# Designing a minibinder for a bacterial nitroreductase domain-containing protein

The target is a bacterial nitroreductase domain-containing protein.

Target sequence: MLAAIRSRRVVRAMTDEPLPRATLEEILDAARWAPTAGNRHLQRFVASDDPGTLRALRMVSPGMLQRPVAVVAICVDRDLAVDYGFARDAHSLSVDVGTAAATVLLAAHALGVGGGPVTSFSRAAAGVVLDVPAGWTPEFLVCLGHPAQGGPGEMRRGTRVTWQDLTVWAPRA

Starting binder sequence: MIKAVIELIDSMEEKNSKDLKDIRKGLKKYAKENPDADDEEAIRLVFRAMMSYKINEDYVLKFTKLIAKHFREESRDRDRDRR

Computed backbone of the complex, before any changes:
């Protein structure tokens, strides 16, 4: 577990080899277990492995440098969220998207599948391309595919940030 | 695909007309300078420009539907030809 967390990298170069549907189902099954605000399960997943759909999705997603063979779009059921009493733009809904995205990326890595997050895309256009159900908003795309050239992406030089760089211990009461 | 996008832009003579004209001009220049270029990269450039200019969402969705239809039909045709 800890080794997988430390070894996961963004994968940008992917082969054309399709992912088995069962592999995508394993990733989605893992993603279902991501923690959610109030245990409400407002995150929704729209998955596609259709080549025409994925090419169209890439056209409306400037941040998608990958040519993936599958995508998981992480959405929020905002109509249901409002019914539960959340503000439509509640902060906790965005947190749940991030938690689900991290779970998808780690699950993919554990299965030897390359994962690439994408946040720079037209949400309205992605909703049309993926036929996202009414009331859901696509918030995060995860590109999936087999890593090209023998492995995960590369760690950038000069980006070795430590946990100590990111941590301040709270004062004792 | 470039020609269909230009025709769609030409049908949209409305409030964003200056920005759409700029996008149309840029697309034509790109196609002229890159005659063997992949249509996909040209379309991605158009979409990036529409997001940057904050083109009205109704027009963005018209482009999206055109793009989605084209690539889904192309994919089905390739699958049929491979079988």
């Amino acid at each position: 577990m800890l080794a997988a967390i430390r070894s996961r990298r963004v994968v940008r170069a992917m082969t054309d080899e399709p992912l088995p549907r069962a592999t995508l189902e394993e990733i989605l099954d893992a993603a279902r277990w991501a923690p959610t605000a109030g245990n409400r399960h407002l995150q929704r997943f729209v998955a596609s492995d259709d080549p025409g759909t994925l090419r169209a999705l890439r056209m409306v997603s400037p941040g998608m440098l990958q040519r993936p063979v599958a995508v998981v779009a992480i959405c929020v059921d905002r109509d249901l969220a409002v019914d539960y009493g959340f503000a439509r733009d509640a902060h906790s809904l965005s947190v749940d998207v991030g938690t689900a995205a991290a779970t998808v990326l780690l699950a993919a890595h554990a299965l030897g599948v390359g994962g690439g997050p994408v946040t720079s895309f037209s949400r309205a256009a992605a909703g049309v391309v993926l036929d996202v159900p009414a009331g859901w908003t696509p918030e995060f795309l995860v590109c999936l595919g087999h890593p090209a050239q023998g492995g995960p992406g590369e760690m950038r030089r000069g980006t070795r940030v430590t946990w100590q760089d990111l941590t301040v211990w709270a004062p004792r009461a | 695909m470039i020609k269909a996008v230009i025709e769609l832009i030409d049908s949209m003579e409305e409030k964003n007309s200056k920005d759409l004209k700029d996008i149309r001009k840029g697309l034509k220049k790109y196609a002229k300078e890159n005659p063997d270029a992949d249509d996909e990269e040209a379309i991605r450039l158009v979409f990036r420009a529409m997001m940057s200019y904050k083109i009205n969402e109704d027009y963005v969705l018209k482009f999206t539907k055109l793009i989605a239809k084209h690539f889904r039909e192309e994919s089905r045709d390739r699958d049929r030809d491979r079988r």

Every structure here is computed, and every gain, loss or tie is a prediction rather than a measurement.

## 1. N16D

The binder's Asn16 sits in a loop and has no lasting contact with the target. Does giving it a negative charge with N16D matter?

Predicted affinity hardly moves, so the starting sequence remains the working design. Asp16 makes no lasting contact either, which probably explains the tie.

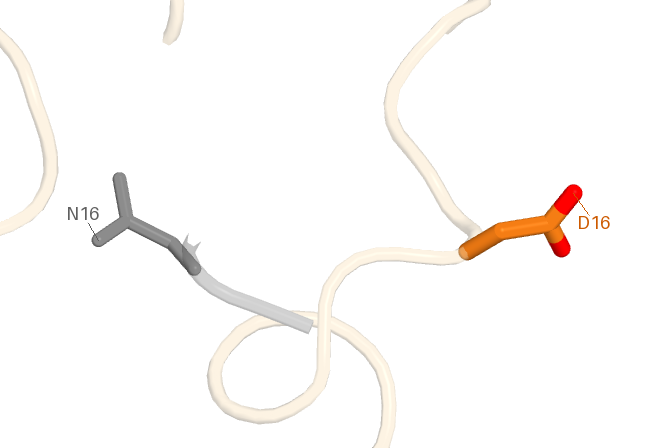
N16D, with the old side chain in gray overlaid on the new in orange; target residues, blue in close-ups, are too distant to appear. In every panel, a dashed line is a polar contact in that particular model; only those that persist from model to model count as bonds in the text.

## 2. F47L, R48W and L61W

On binder helix 3, Phe47 touches the target's Val60 and Ala125, and Arg48 its Pro62. On helix 4, Leu61 meets the target's Ala124 and Val128. What happens when F47L, R48W and L61W arrive together?

The variant comes out far behind in the prediction and is dropped. It cannot be placed reliably on the target, so no contacts reveal which mutation is responsible.

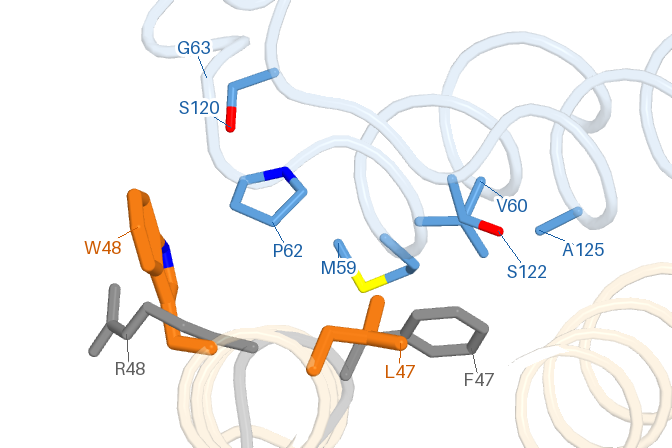
F47L and R48W, with target residues including Val60, Pro62 and Ala125.

## 3. F47V

What if F47V alone replaces the binder's ring against target Val60 and Ala125 with a small, branched side chain?

This is expected to reduce affinity, and Phe47 stays. No dependable binding arrangement emerges, perhaps because valine, though hydrophobic, is too short to fill the ring's space.

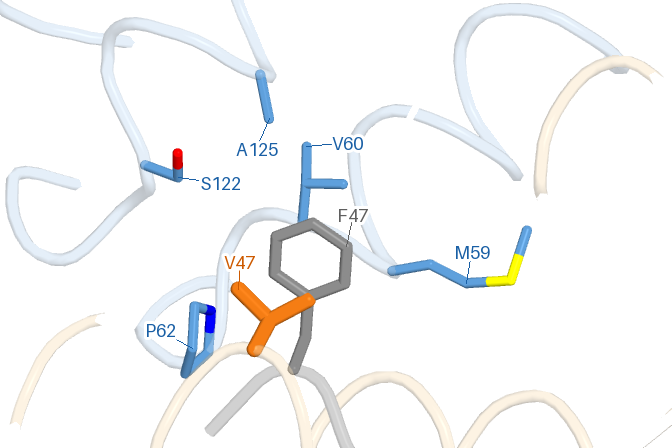
F47V beside target Met59, Val60, Pro62, Ser122 and Ala125.

## 4. I43T, E57R and T64S

The binder's Ile43 rests on target Met59, its Glu57 on target Ala124, and its Thr64 on target Ala125 and Val128. How do I43T, E57R and T64S fare?

They come out behind in the prediction and are discarded. All three new residues keep the same partners. The smaller threonine and serine may bury less hydrophobic surface, but their effects cannot be separated from the charge reversal.

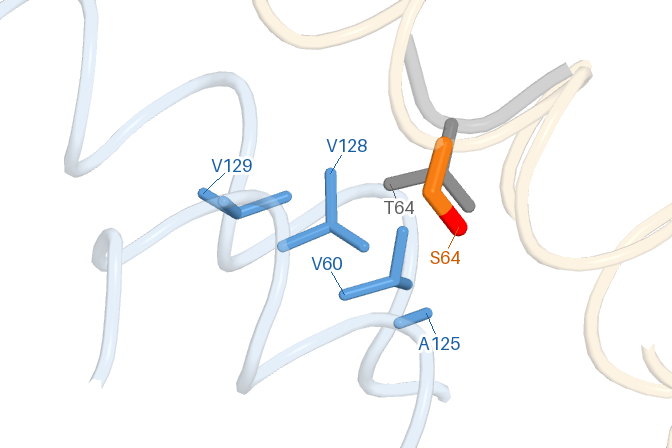
T64S near target Val60, Ala125, Val128 and Val129.

## 5. T64V

T64V exchanges a hydroxyl for a methyl group where binder helix 4 meets target Ala125 and Val128. What does that exchange do?

It is expected to enhance affinity and joins the working design. Val64 keeps both partners and adds the target's Val60, although the binder's Met51 and Glu57 lose contacts. Valine has nearly the shape of threonine, so the likely benefit is that this nonpolar patch no longer has to accommodate a hydroxyl.

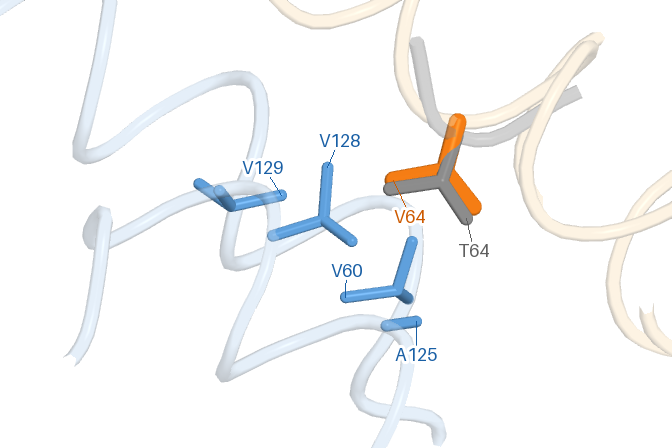
T64V among target Val60, Ala125, Val128 and Val129.

## 6. I67L

Further along helix 4, the binder's Ile67 lies against target Ala56 and Met59. Does moving its branch point with I67L make a difference?

The prediction is essentially level, and isoleucine is retained. Leu67 touches only Met59, while binder Asp38 gains a salt bridge to target Arg67. Either isomer seems adequate to cover the methionine.

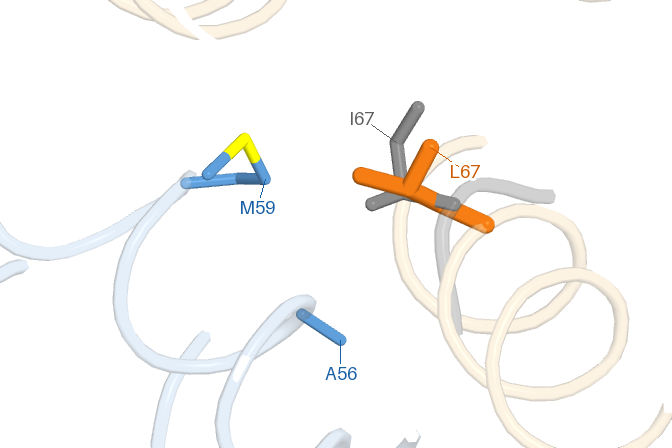
I67L next to target Ala56 and Met59.

## 7. M51E

Met51, on binder helix 3, now has no stable partner on the target. What comes of making it charged with M51E?

The mutation comes out ahead in the prediction and is kept. Glu51 only grazes target Ser122, too little to explain the gain. Glutamate may simply suit a largely exposed position better than methionine does.

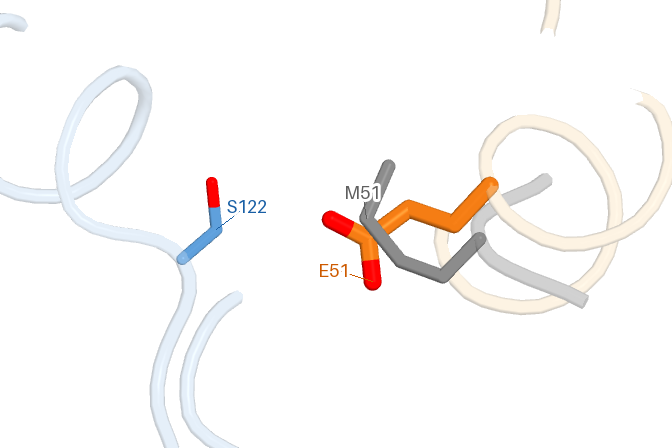
M51E beside target Ser122.

## 8. E51V, L61I and A68K

The binder's Glu51 and Ala68 just brush target Ser122 and Ala56, respectively, while its Leu61 contacts target Ala124 and Val128. Where do E51V, L61I and A68K lead?

Together they are expected to reduce affinity, so none is adopted. Ile61 keeps its partners, and Lys68 reaches target Val128 and Val129, with a hydrogen bond to the Val128 backbone and a salt bridge to target Asp131. Val51 has no lasting contact. Losing the glutamate or reshaping position 61 may outweigh the added bonds.

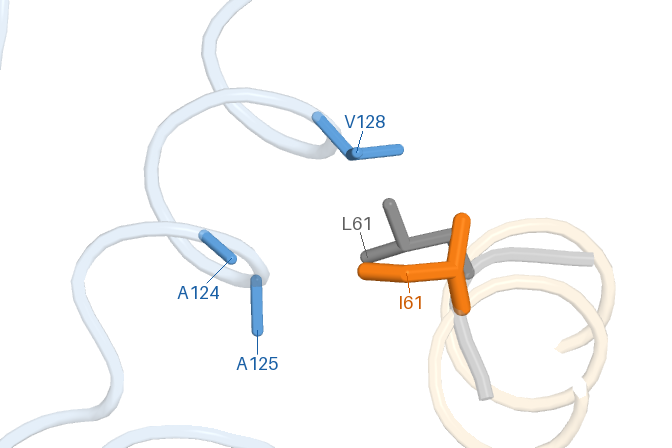
L61I against target Ala124, Ala125 and Val128.

## 9. L61W

How does L61W behave by itself, placing a large ring where the binder's leucine meets target Ala124 and Val128?

Predicted affinity falls sharply, and Leu61 stays. Trp61 touches both residues and adds target Ala125, so the contacts do not account for the loss. Possibly its bulk keeps the neighboring binder side chains from seating well.

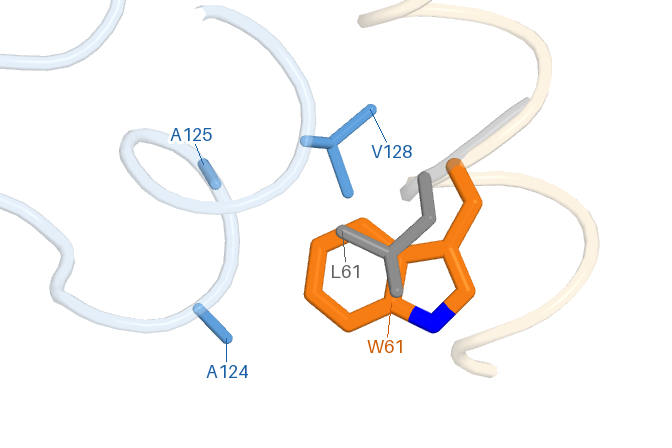
L61W with target Ala124, Ala125 and Val128.

## 10. R44K

Arg44 on binder helix 3 leans on target Met59 and hydrogen-bonds to the backbone of target Arg58, close to that residue's positive charge. What does R44K change?

Very little, according to the prediction, and the working design keeps arginine. Lys44 retains only the Met59 contact. Losing the hydrogen bond may be offset by easing the repulsion.

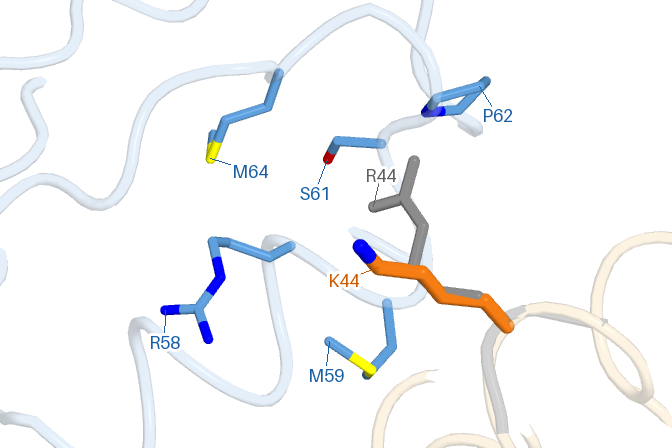
R44K near target Arg58, Met59, Ser61, Pro62 and Met64.

## 11. F47L, L61K and I67M

The binder's Phe47 now touches target Val60, Ser122 and Ala125, its Leu61 target Ala124 and Val128, and its Ile67 target Met59. What is the joint effect of F47L, L61K and I67M?

Expected affinity is about the same, and the set is not carried forward. Leu47 shifts to target Met59, Lys61 keeps target Val128, and Met67 spans target Ala56 and Met59. The new side chains, including lysine's hydrocarbon stem, may preserve enough nonpolar contact between them.

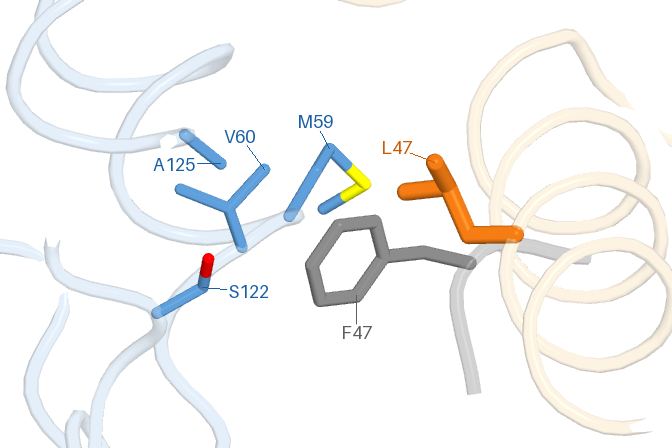
F47L amid target Met59, Val60, Ser122 and Ala125.

## 12. F47Q

Suppose F47Q puts a polar amide where the binder's ring meets target Val60, Ser122 and Ala125. What follows?

The variant comes out behind in the prediction and is set aside. Gln47 trades those contacts for a hydrogen bond to the backbone of target Met59, and binder Glu40 loses its salt bridge to target Arg67. The new bond probably cannot repay the lost hydrophobic packing.

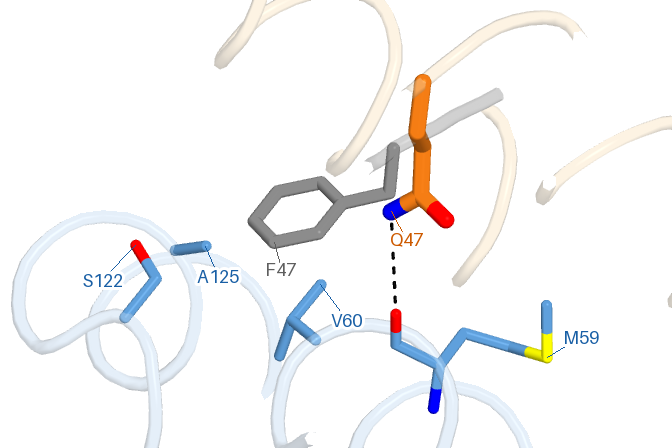
F47Q with target Met59, Val60, Ser122 and Ala125.

## 13. F47H, E51Q and L61M

The binder's Phe47 and Leu61 cover the patch around target Val60, Ala125 and Val128, while its Glu51 skims target Ser122. How does the design respond to F47H, E51Q and L61M?

The combination is expected to reduce affinity and is rejected. His47 holds only target Val60, which binder Val64 no longer reaches. Gln51 still skims Ser122, and Met61 adds target Ala125. A smaller, more polar ring is a plausible cause, though the other mutations may contribute.

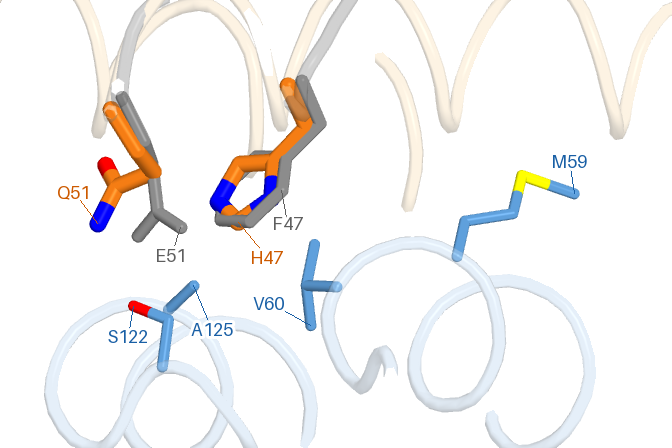
F47H and E51Q near target Met59, Val60, Ser122 and Ala125.

## 14. K3D, V46T and S75E

The binder's Lys3, on helix 1, and Val46, on helix 3, have no persistent target contacts. Its Ser75, on helix 4, lightly meets target Pro51 and Gly52. What do K3D, V46T and S75E bring?

They come out ahead in the prediction, and all three enter the working design. Glu75 lies against target Pro51, Gly52 and Arg55, forming a salt bridge with the arginine. Its added reach and complementary charge offer the likeliest explanation, but no variant tests it alone.

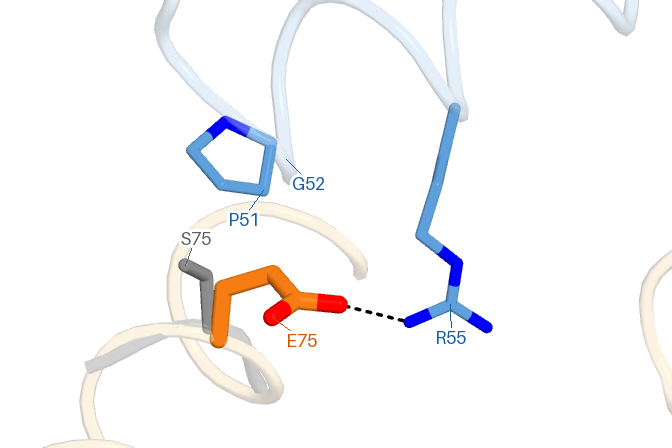
S75E beside target Pro51, Gly52 and Arg55.

## 15. K65R

Lys65 on binder helix 4 rests against target Val128. Does K65R, with its broader positive group, shift the balance?

Modelled affinity is practically unchanged, so lysine remains. Arg65 touches the same valine, suggesting that either side chain's stem can supply this contact.

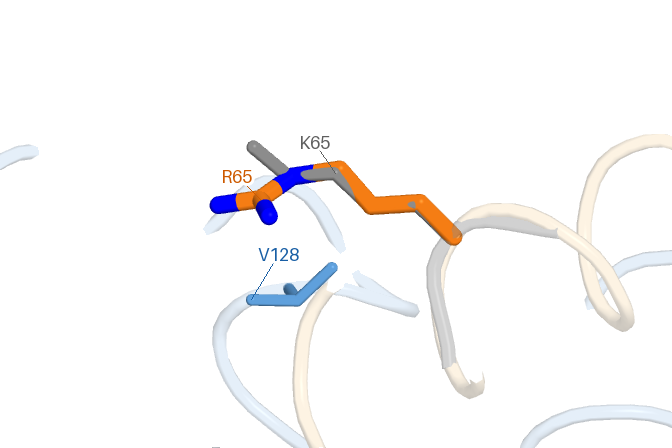
K65R next to target Val128.

## 16. E40L, L61F and R72M

The binder's Glu40 forms salt bridges with target Arg55 and Arg67, and its Leu61 covers target Ala124, Ala125 and Val128. Its Arg72 hydrogen-bonds to target Thr53 and the backbone of target Val129. What results from E40L, L61F and R72M?

They are expected to reduce affinity greatly and are not kept. The complex cannot be modelled with confidence. Leucine and methionine cannot make the old polar bonds, and phenylalanine may be too bulky at 61, but each mutation's share is unknown.

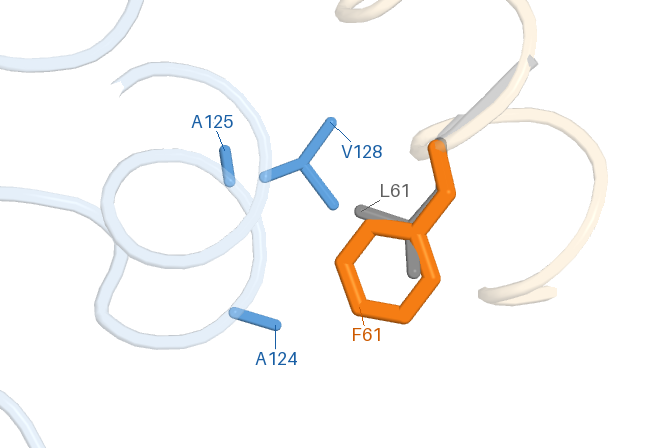
L61F, overlaid on the earlier design's pose, with target Ala124, Ala125 and Val128.

## 17. E40K, R44M and R78Q

Binder Glu40 pairs with target Arg55 and Arg67, and binder Arg44 now hydrogen-bonds to the target backbone at Ser61, Pro62 and Met64. Binder Arg78 sits near the like charge of target Arg55. How do E40K, R44M and R78Q turn out?

The prediction puts them far behind, leaving the working design as it is. No trustworthy placement is found. A lysine facing arginines, together with lost backbone bonds, could overwhelm any relief at position 78.

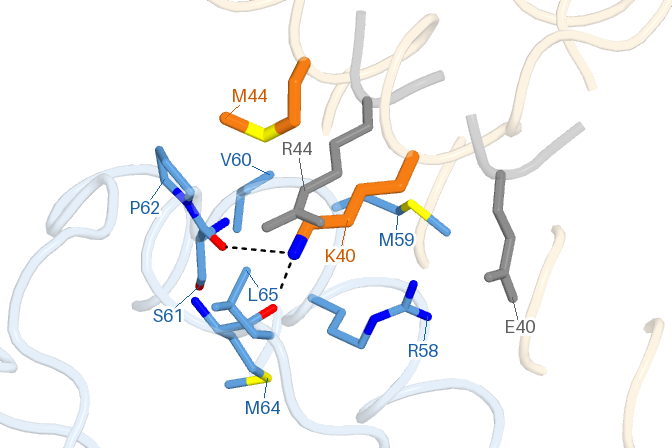
E40K and R44M, with target residues including Arg58, Met59, Ser61, Pro62 and Met64.

## The final design and the target's preferences

The best design is that of trial 14, carrying K3D, V46T, M51E, T64V and S75E. It comes out far ahead of the start in the prediction, with a confidently modelled interface.

Final sequence: MIDAVIELIDSMEEKNSKDLKDIRKGLKKYAKENPDADDEEAIRLTFRAMESYKINEDYVLKFVKLIAKHFREEERDRDRDRR

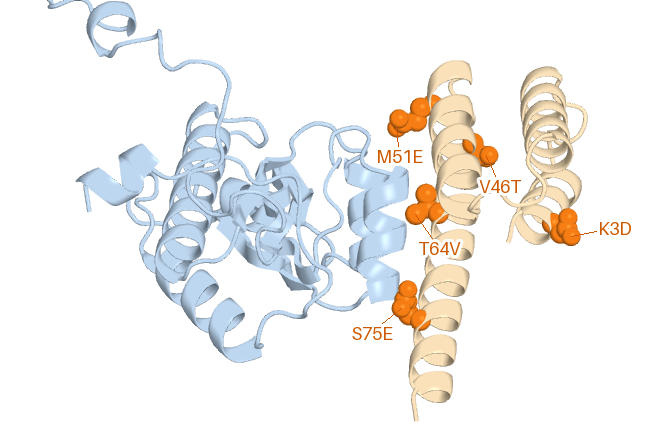
The final complex, with the target pale blue, the binder pale orange and the side chains that differ from the start as orange spheres.

The predictions favor a hydrophobic center on binder helices 3 and 4. The binder's Phe47, Leu61 and Val64 cover target Val60, Ala124, Ala125 and Val128, while its Ile43, Ile67 and untested Phe71 gather around target Met59. Position 47 suits a large nonpolar side chain, 61 a moderately sized one, and 64 valine over threonine. Position 67 accepts isoleucine or leucine.

Around that center, the favored design is polar. Binder Glu40, Glu74 and Glu75 pair with target Arg55, and Glu40 also with target Arg67. Binder Arg44 and Arg72 hydrogen-bond to the target backbone, although lysine does about as well at 44. Glutamate is preferred to methionine at binder position 51, for reasons the contacts leave open.

The predictions argue against valine or glutamine at binder position 47 and strongly against tryptophan at 61. Less certainly, since the evidence comes from combined mutations, they also discourage removing the charged groups at 40 and 72.